Client: The target is endoribonuclease YbeY: METDIIPPSCCKIKSKNISLIVKHIFKELYPDIGKNKVLEIIFVSENEIRDYNKQYRKIPRSTNVLTFMYSELDDYIPTLASIVLCIDVIKRRAKAHKRGINDELKHTLIHGILHAAGFDHHKLSQRKKMRALEDKYMKEFQTVVLI

The starting minibinder is: MKDRGLAFNTALALAELLNSGLSKEEVIEKVLKKVFGEEYKNSKNAEYFKKKAKYIESLIDKNGEKYKKPKVYV

In silico complex, binder last:
Amino acid sequence: METDIIPPSCCKIKSKNISLIVKHIFKELYPDIGKNKVLEIIFVSENEIRDYNKQYRKIPRSTNVLTFMYSELDDYIPTLASIVLCIDVIKRRAKAHKRGINDELKHTLIHGILHAAGFDHHKLSQRKKMRALEDKYMKEFQTVVLI
Amino acid sequence: MKDRGLAFNTALALAELLNSGLSKEEVIEKVLKKVFGEEYKNSKNAEYFKKKAKYIESLIDKNGEKYKKPKVYV
């Protein structure tokens, strides 16, 4: 899984480490998925993510992440998904959770990657599976710096 | 920010622009401006940008409806 990363204007991120996490997760979960697929990872302003949330989910509020799925995993288009992130909301949530911005961004990114991989949390059993994978990868990548 | 070889949110840009009522030619132009900056037309490599425009056009022609109606998760 190749990545296309649009960084935030306000701070530096470790794009190579983001790409490393994406490649690892997709290699483990879907070793046979097409090598020519791209995952877009895009940092936007709070106003921009609020507008996306209003347009596509009809919810006129900011959020930390939105994952846009363009196809199923058996892919008919080269871009699988866009993970849209808002660093300002992530920073605010990190402060509210009393944890570092690096861990908050990492958890938010992994959450978006799992949605791109086809996981969902509408049902209790699906939510438990997704949370278990999030906890596993947070432990596995605990020393990886993103910001 | 100009022509770093990065695909600049092409799929997300298509999702937004294809829902805006613009012509295909207008969508292609706006995507190129987002990807390569306002000055892409001043490039000495016109053939390169012509190939990129054709690639974007092929994405619209083959996959336009999927870009317009993504599934969106939080």

Consultant: All structures and outcomes here are computed rather than measured, with each mutation's effect inferred from the predicted interface.

Client: Is the F8E+Y73S+V74Q design a better binder than the starting one?

Consultant: No, it is predicted to be poorer. In the parent, binder Phe8 rests on target Ile6, Tyr73 on target Met69 and His115, and Val74 on target Arg57. Polar replacements probably weaken this packing, but the design cannot be placed reliably. The starting design remains the parent.

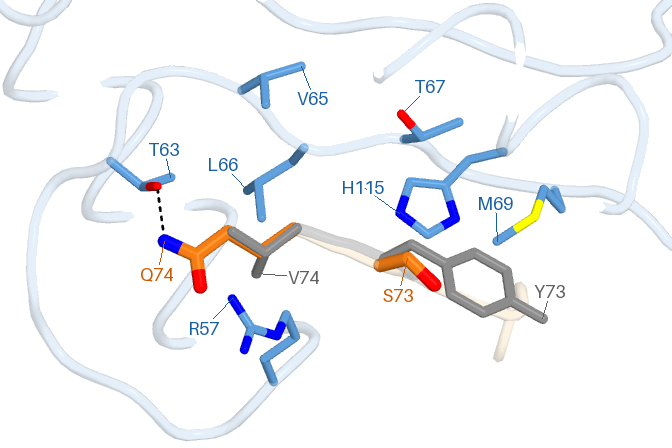
V74Q and Y73S near target Arg57, Met69 and His115, with old side chains gray, new ones orange and target residues blue. Here and below, any dashes link polar atoms that lie close in one sampled model; only those that persist from model to model count as bonds in the text.

Client: Would E16V+V74I be preferred over the parent?

Consultant: No, neither is predicted to bind better, so the parent stays. Binder Val16 trades a hydrogen bond to target Tyr52 for packing. Binder Ile74, like valine, lies against target Arg57 and hydrogen-bonds to His111, His115 and His121 through its backbone.

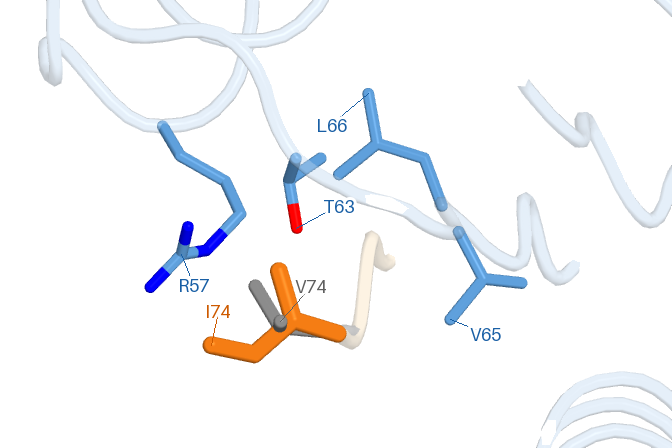
V74I beside target Arg57, Thr63, Val65 and Leu66.

Client: Does L12Y+Y55F+K66A+K71Q reduce affinity?

Consultant: Yes, predicted affinity decreases. The parent's Leu12 nestles among target Ile42, Tyr52, Phe68 and Val84, where tyrosine may be too bulky. With four mutations and no dependable pose, that is only an inference.

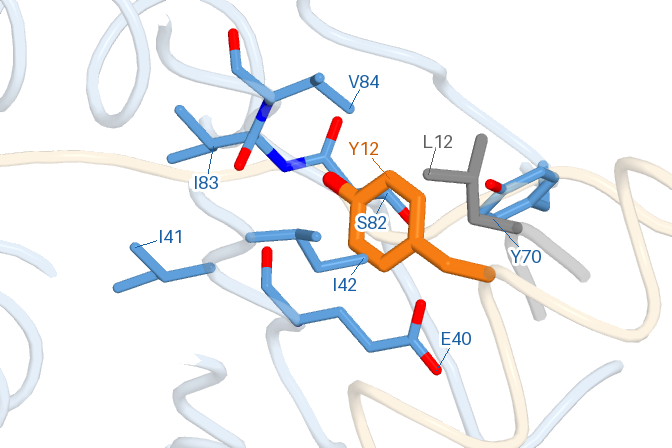
L12Y laid onto the parent's pose, near target Glu40, Ile42 and Val84.

Client: Will L6E+L12Q+K52R+Y73K let the binder engage more strongly?

Consultant: Yes, more strongly in the prediction, and it becomes the parent. The pose shifts: binder Gln12 hydrogen-bonds to target Tyr56, while binder Phe8 takes over the hydrophobic patch that Leu12 occupied. Binder Glu6 bonds through its backbone to target Glu40, and binder Lys73 exchanges packing on target Met69 for a salt bridge with Asp120. Binder Arg52 has no lasting contact. No single mutation can take the credit.

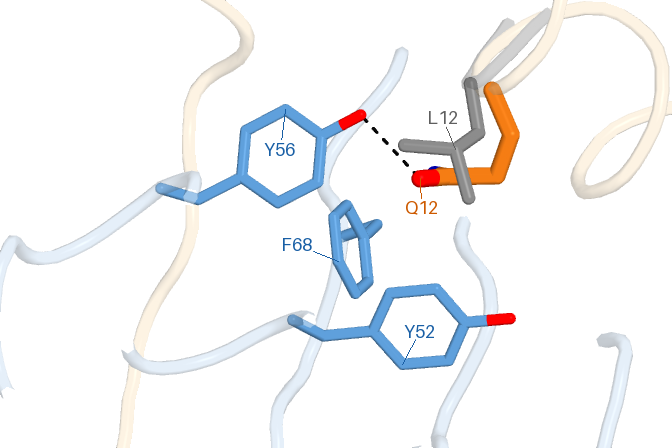
L12Q near target Tyr52, Tyr56 and Phe68, with the old binder laid onto the new pose.

Client: Would you expect G5N+E6N+A7R to destabilise the complex?

Consultant: Yes, it is predicted to be greatly destabilised, with no reliable pose. The parent's backbone here hydrogen-bonds to target Asp4 and Glu40, and its Ala7 touches target Thr79. Larger side chains at binder positions 5 and 7 may prevent that close approach.

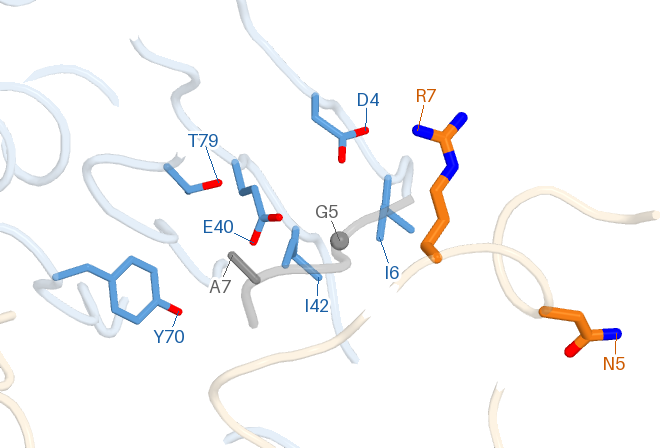
A7R and G5N laid onto the parent's pose, near target Asp4, Glu40 and Thr79.

Client: Should F8W+Q12M+N63L+P70V help the binder engage?

Consultant: No, it is expected to hinder engagement severely, and its placement is uncertain. The parent's Phe8 fits among target Ile42, Tyr52, Phe68, Ser82 and Val84, which tryptophan may crowd. Binder Met12 and Leu63 also lack the amides that hydrogen-bond to target Tyr56 and Asp74.

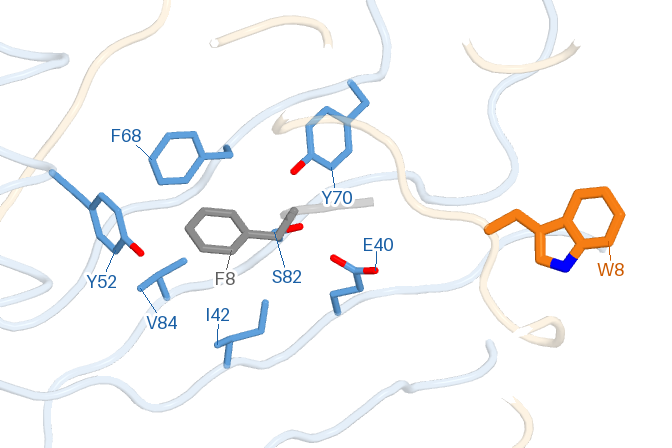
F8W laid onto the parent's pose, among target Ile42, Tyr52, Phe68 and Val84.

Client: Is the D3K+A15S+K73Y design a better binder than the parent?

Consultant: Yes, it is predicted to be better and is carried forward. Binder Ser15 replaces packing on target Tyr56 with a hydrogen bond to Gln55, and binder Lys3 grazes target Asp4. Binder Tyr73 gives up the salt bridge to target Asp120 but regains Met69, so that bridge seems dispensable.

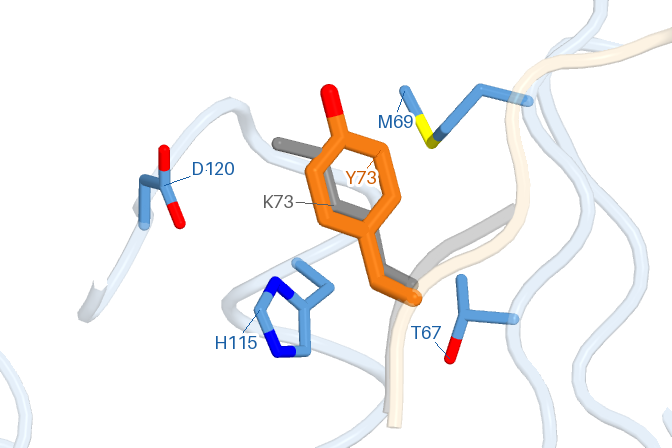
K73Y beside target Thr67, Met69, His115 and Asp120.

Client: Would K2M+F8M+Q12M be preferred for engaging the target?

Consultant: No, the parent is predicted to bind far better. No trustworthy pose emerges, but flexible methionine probably replaces neither the flat ring of binder Phe8 nor the hydrogen bond from Gln12 to target Tyr56. Binder Lys2 has no stable contact to lose.

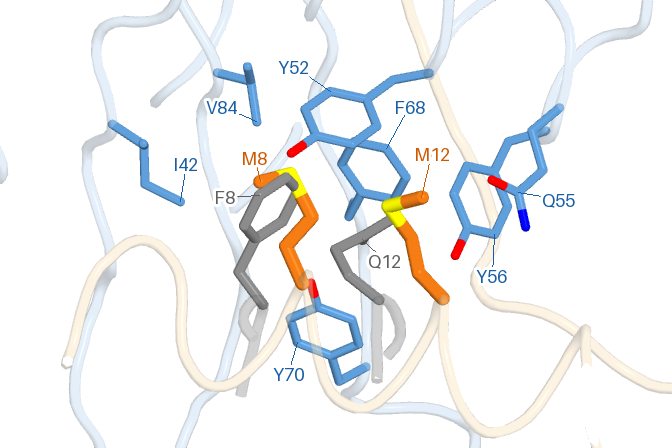
F8M and Q12M near target Ile42, Tyr52, Tyr56 and Phe68.

Client: Does T10I+L59Q reduce affinity?

Consultant: No, predicted affinity increases, making this the parent. Binder Ile10 only brushes target Ile77, against which binder Glu6 now packs, while binder Gln59 loses leucine's contact with target Leu73. These small changes do not clearly explain the gain.

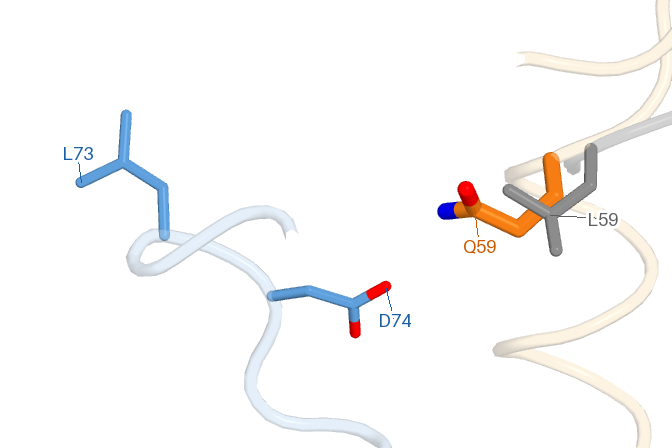
L59Q near target Leu73 and Asp74.

Client: Will K54E+V72A+Y73H make the binder engage more strongly?

Consultant: No, far less strongly, by the prediction. In the parent's terminal strand, Val72 sits among target Tyr56, Arg57, Leu66 and Phe68, and Tyr73 pairs backbones with target Thr67. Neither Ala72 nor His73 holds a contact, whereas binder Glu54 still touches target Tyr76. Alanine may be too small to anchor the strand, though histidine could share the blame.

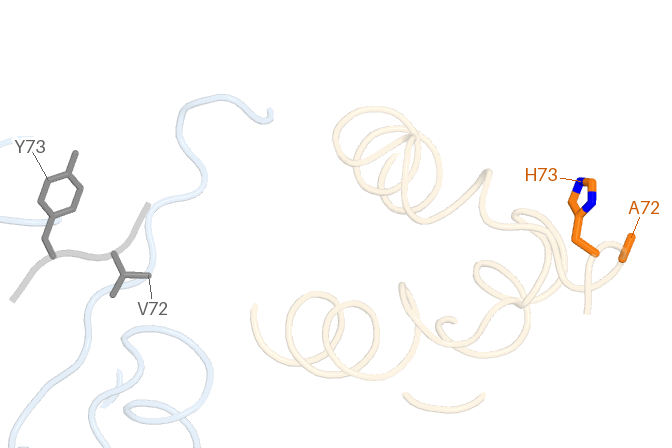
V72A and Y73H, with the old binder laid onto the new pose.

Client: Would you expect E6R+F8R to destabilise the complex?

Consultant: Yes, a large loss of stability is predicted. The parent's Glu6 and Phe8 both bond to target Glu40 through their backbones, and the Phe8 ring covers the hydrophobic patch. Burying arginine's charge there is probably costly, although the new pose is too uncertain to show it.

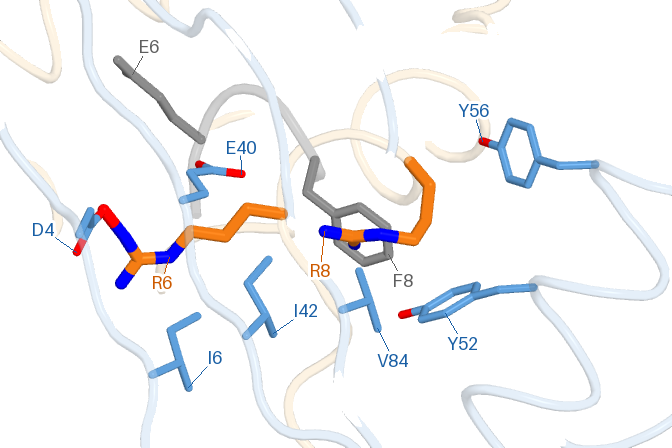
F8R and E6R near target Glu40, Ile42, Tyr52 and Val84.

Client: Would A11L+Q59R help engagement?

Consultant: Yes, it is predicted to help, and this becomes the parent. Binder Ala11 hardly reaches the target, whereas the longer leucine packs against the rings of target Tyr56 and Phe68. Binder Arg59 adds a salt bridge to target Glu72. Together they may outweigh the lost hydrogen bond between binder Gln12 and target Tyr56.

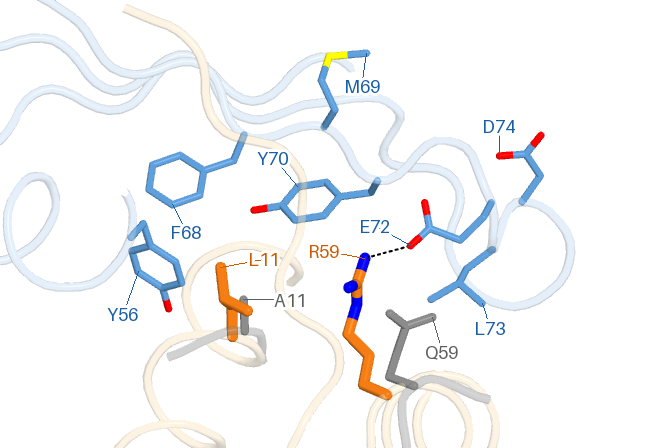
A11L and Q59R with target Tyr56, Phe68 and Glu72.

Client: Is the L11A+D61S+Y73K design a better binder?

Consultant: No, it is predicted to be poorer. Binder Ala11 makes a backbone hydrogen bond to target Tyr56 but gives up leucine's packing, a plausible cause. Binder Lys73 again swaps target Met69 for Asp120, and binder position 61 has no steady contact either way.

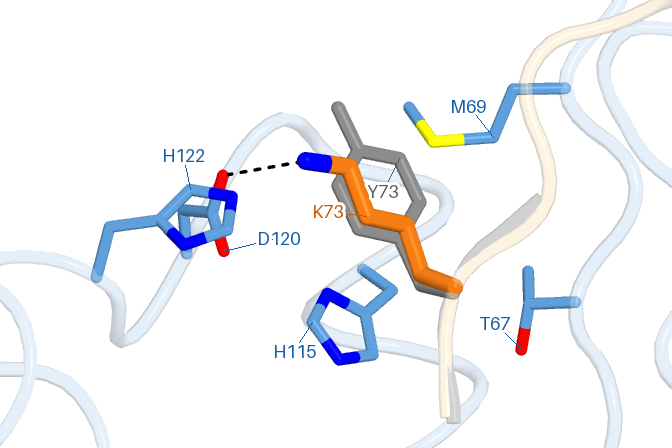
Y73K near target Met69, His115, Asp120 and His122.

Client: Would E6Q+S15E+R59V+K69R be preferred over the parent?

Consultant: No, the parent is expected to bind much better. Binder Val59 loses the salt bridge to target Glu72, and binder Glu15 bonds to target Tyr56 instead of Gln55. Binder Gln6 keeps its backbone bond to target Glu40 but leaves Ile77. A new hydrogen bond from binder Arg69 to the backbone of target Gln55 apparently cannot compensate.

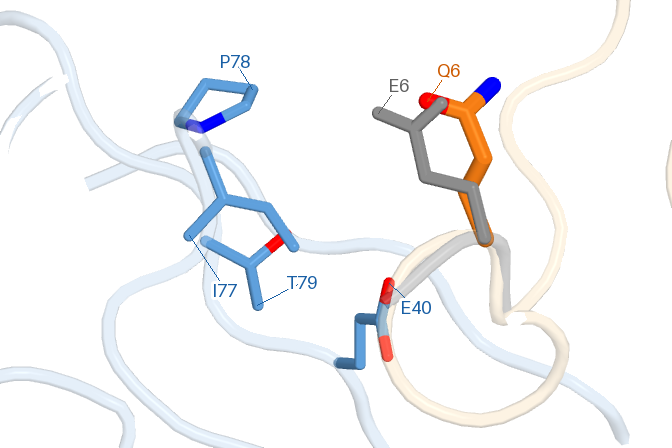
E6Q near target Glu40, Ile77, Pro78 and Thr79.

Client: Does L18I+R59L+Y73K lower affinity?

Consultant: No, modelled affinity rises, and all three mutations are kept. Binder Leu59 trades the bridge to target Glu72 for hydrophobic contact with Leu73, while neighbouring binder Ser58 gains target Asp74 and Tyr76. This time binder Lys73 bridges to target Asp120 while retaining Met69 and His115; binder Ile18 has no stable contact. Y73K appears in both gains and a loss, so its own effect is unresolved.

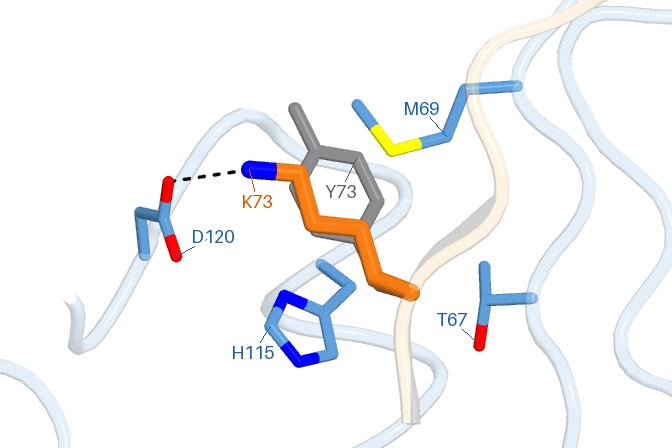
Y73K beside target Thr67, Met69, His115 and Asp120.

Client: Will R52V+S58Q let the binder engage more strongly?

Consultant: No, weaker engagement is predicted. Binder Gln58 still touches target Tyr76 but loses serine's hydrogen bond to Asp74, perhaps because it is too long. The salt bridge from binder Lys68 to that aspartate also goes, and binder Val52 scarcely reaches target Ile77, where arginine packs.

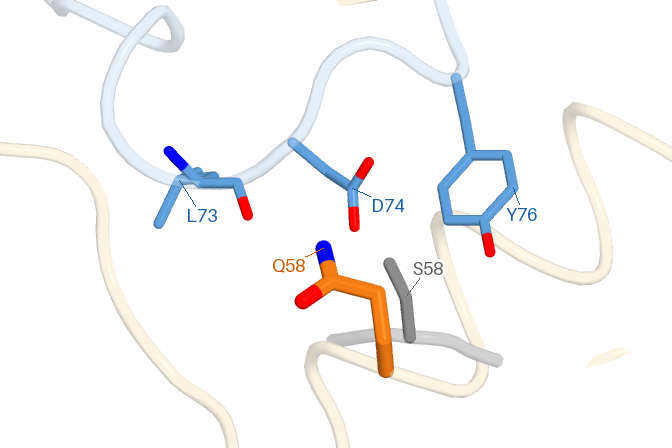
S58Q near target Leu73, Asp74 and Tyr76.

Client: Would you expect E6G+F8W to destabilise the complex?

Consultant: Yes, severe destabilisation is predicted. Binder Trp8 still reaches the hydrophobic patch, but the pose shifts. Both mutated positions lose their backbone bonds to target Glu40, and binder Leu11 leaves target Tyr56 and Phe68. The larger ring may displace the helix, and glycine may loosen it.

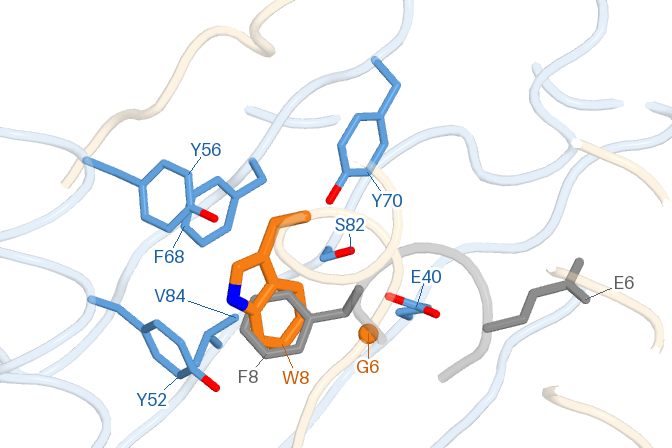
F8W and E6G near target Glu40, Tyr52, Tyr56 and Phe68.

Client: Which design is best overall?

Consultant: The one formed by adding L18I+R59L+Y73K, which is predicted to bind far better than the start. It carries D3K+L6E+T10I+A11L+L12Q+A15S+L18I+K52R+Y73K, with position 59 back at leucine.

Its sequence is: MKKRGEAFNILQALSELINSGLSKEEVIEKVLKKVFGEEYKNSKNAEYFKKRAKYIESLIDKNGEKYKKPKVKV

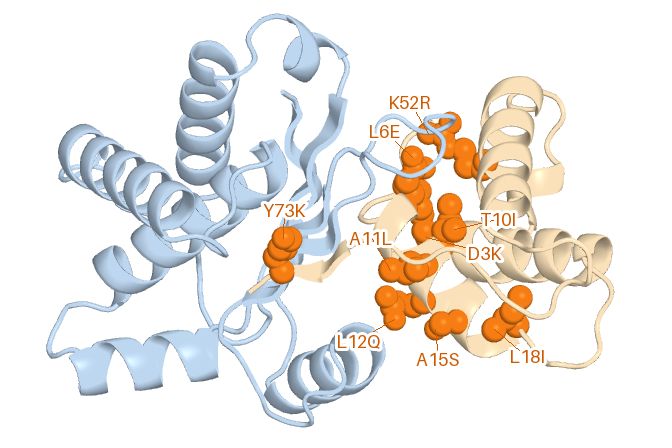
The final complex, with the target pale blue, the binder pale orange and side chains that differ from the start as orange spheres.

Client: What does this target want from a binder?

Consultant: The predictions favor two hydrophobic anchors. In the binder's first helix, Phe8 covers target Ile42, Tyr52, Phe68 and Val84, supported by Leu11 and by polar Gln12 and Ser15, which bond to target Tyr56 and Gln55. Small residues at binder positions 5 and 7 seem to suit the backbone's approach to target Asp4 and Glu40.

In the binder's terminal strand, Val72 is the anchor, flanked by backbone pairing with target Thr67 and Met69. Position 73 accepts tyrosine or lysine, and position 74 valine or isoleucine. The binder's third helix adds Arg52 against target Ile77, a short hydrogen-bonding Ser58 at target Asp74, and Leu59 against target Leu73, though position 59 tolerates variety.

Designs fare worse in the predictions when they replace binder Phe8, enlarge Gly5 and Ala7, shrink Leu11 or Val72, or lengthen Ser58. Those mutations always come with others, so they are ones to avoid provisionally rather than isolated causes.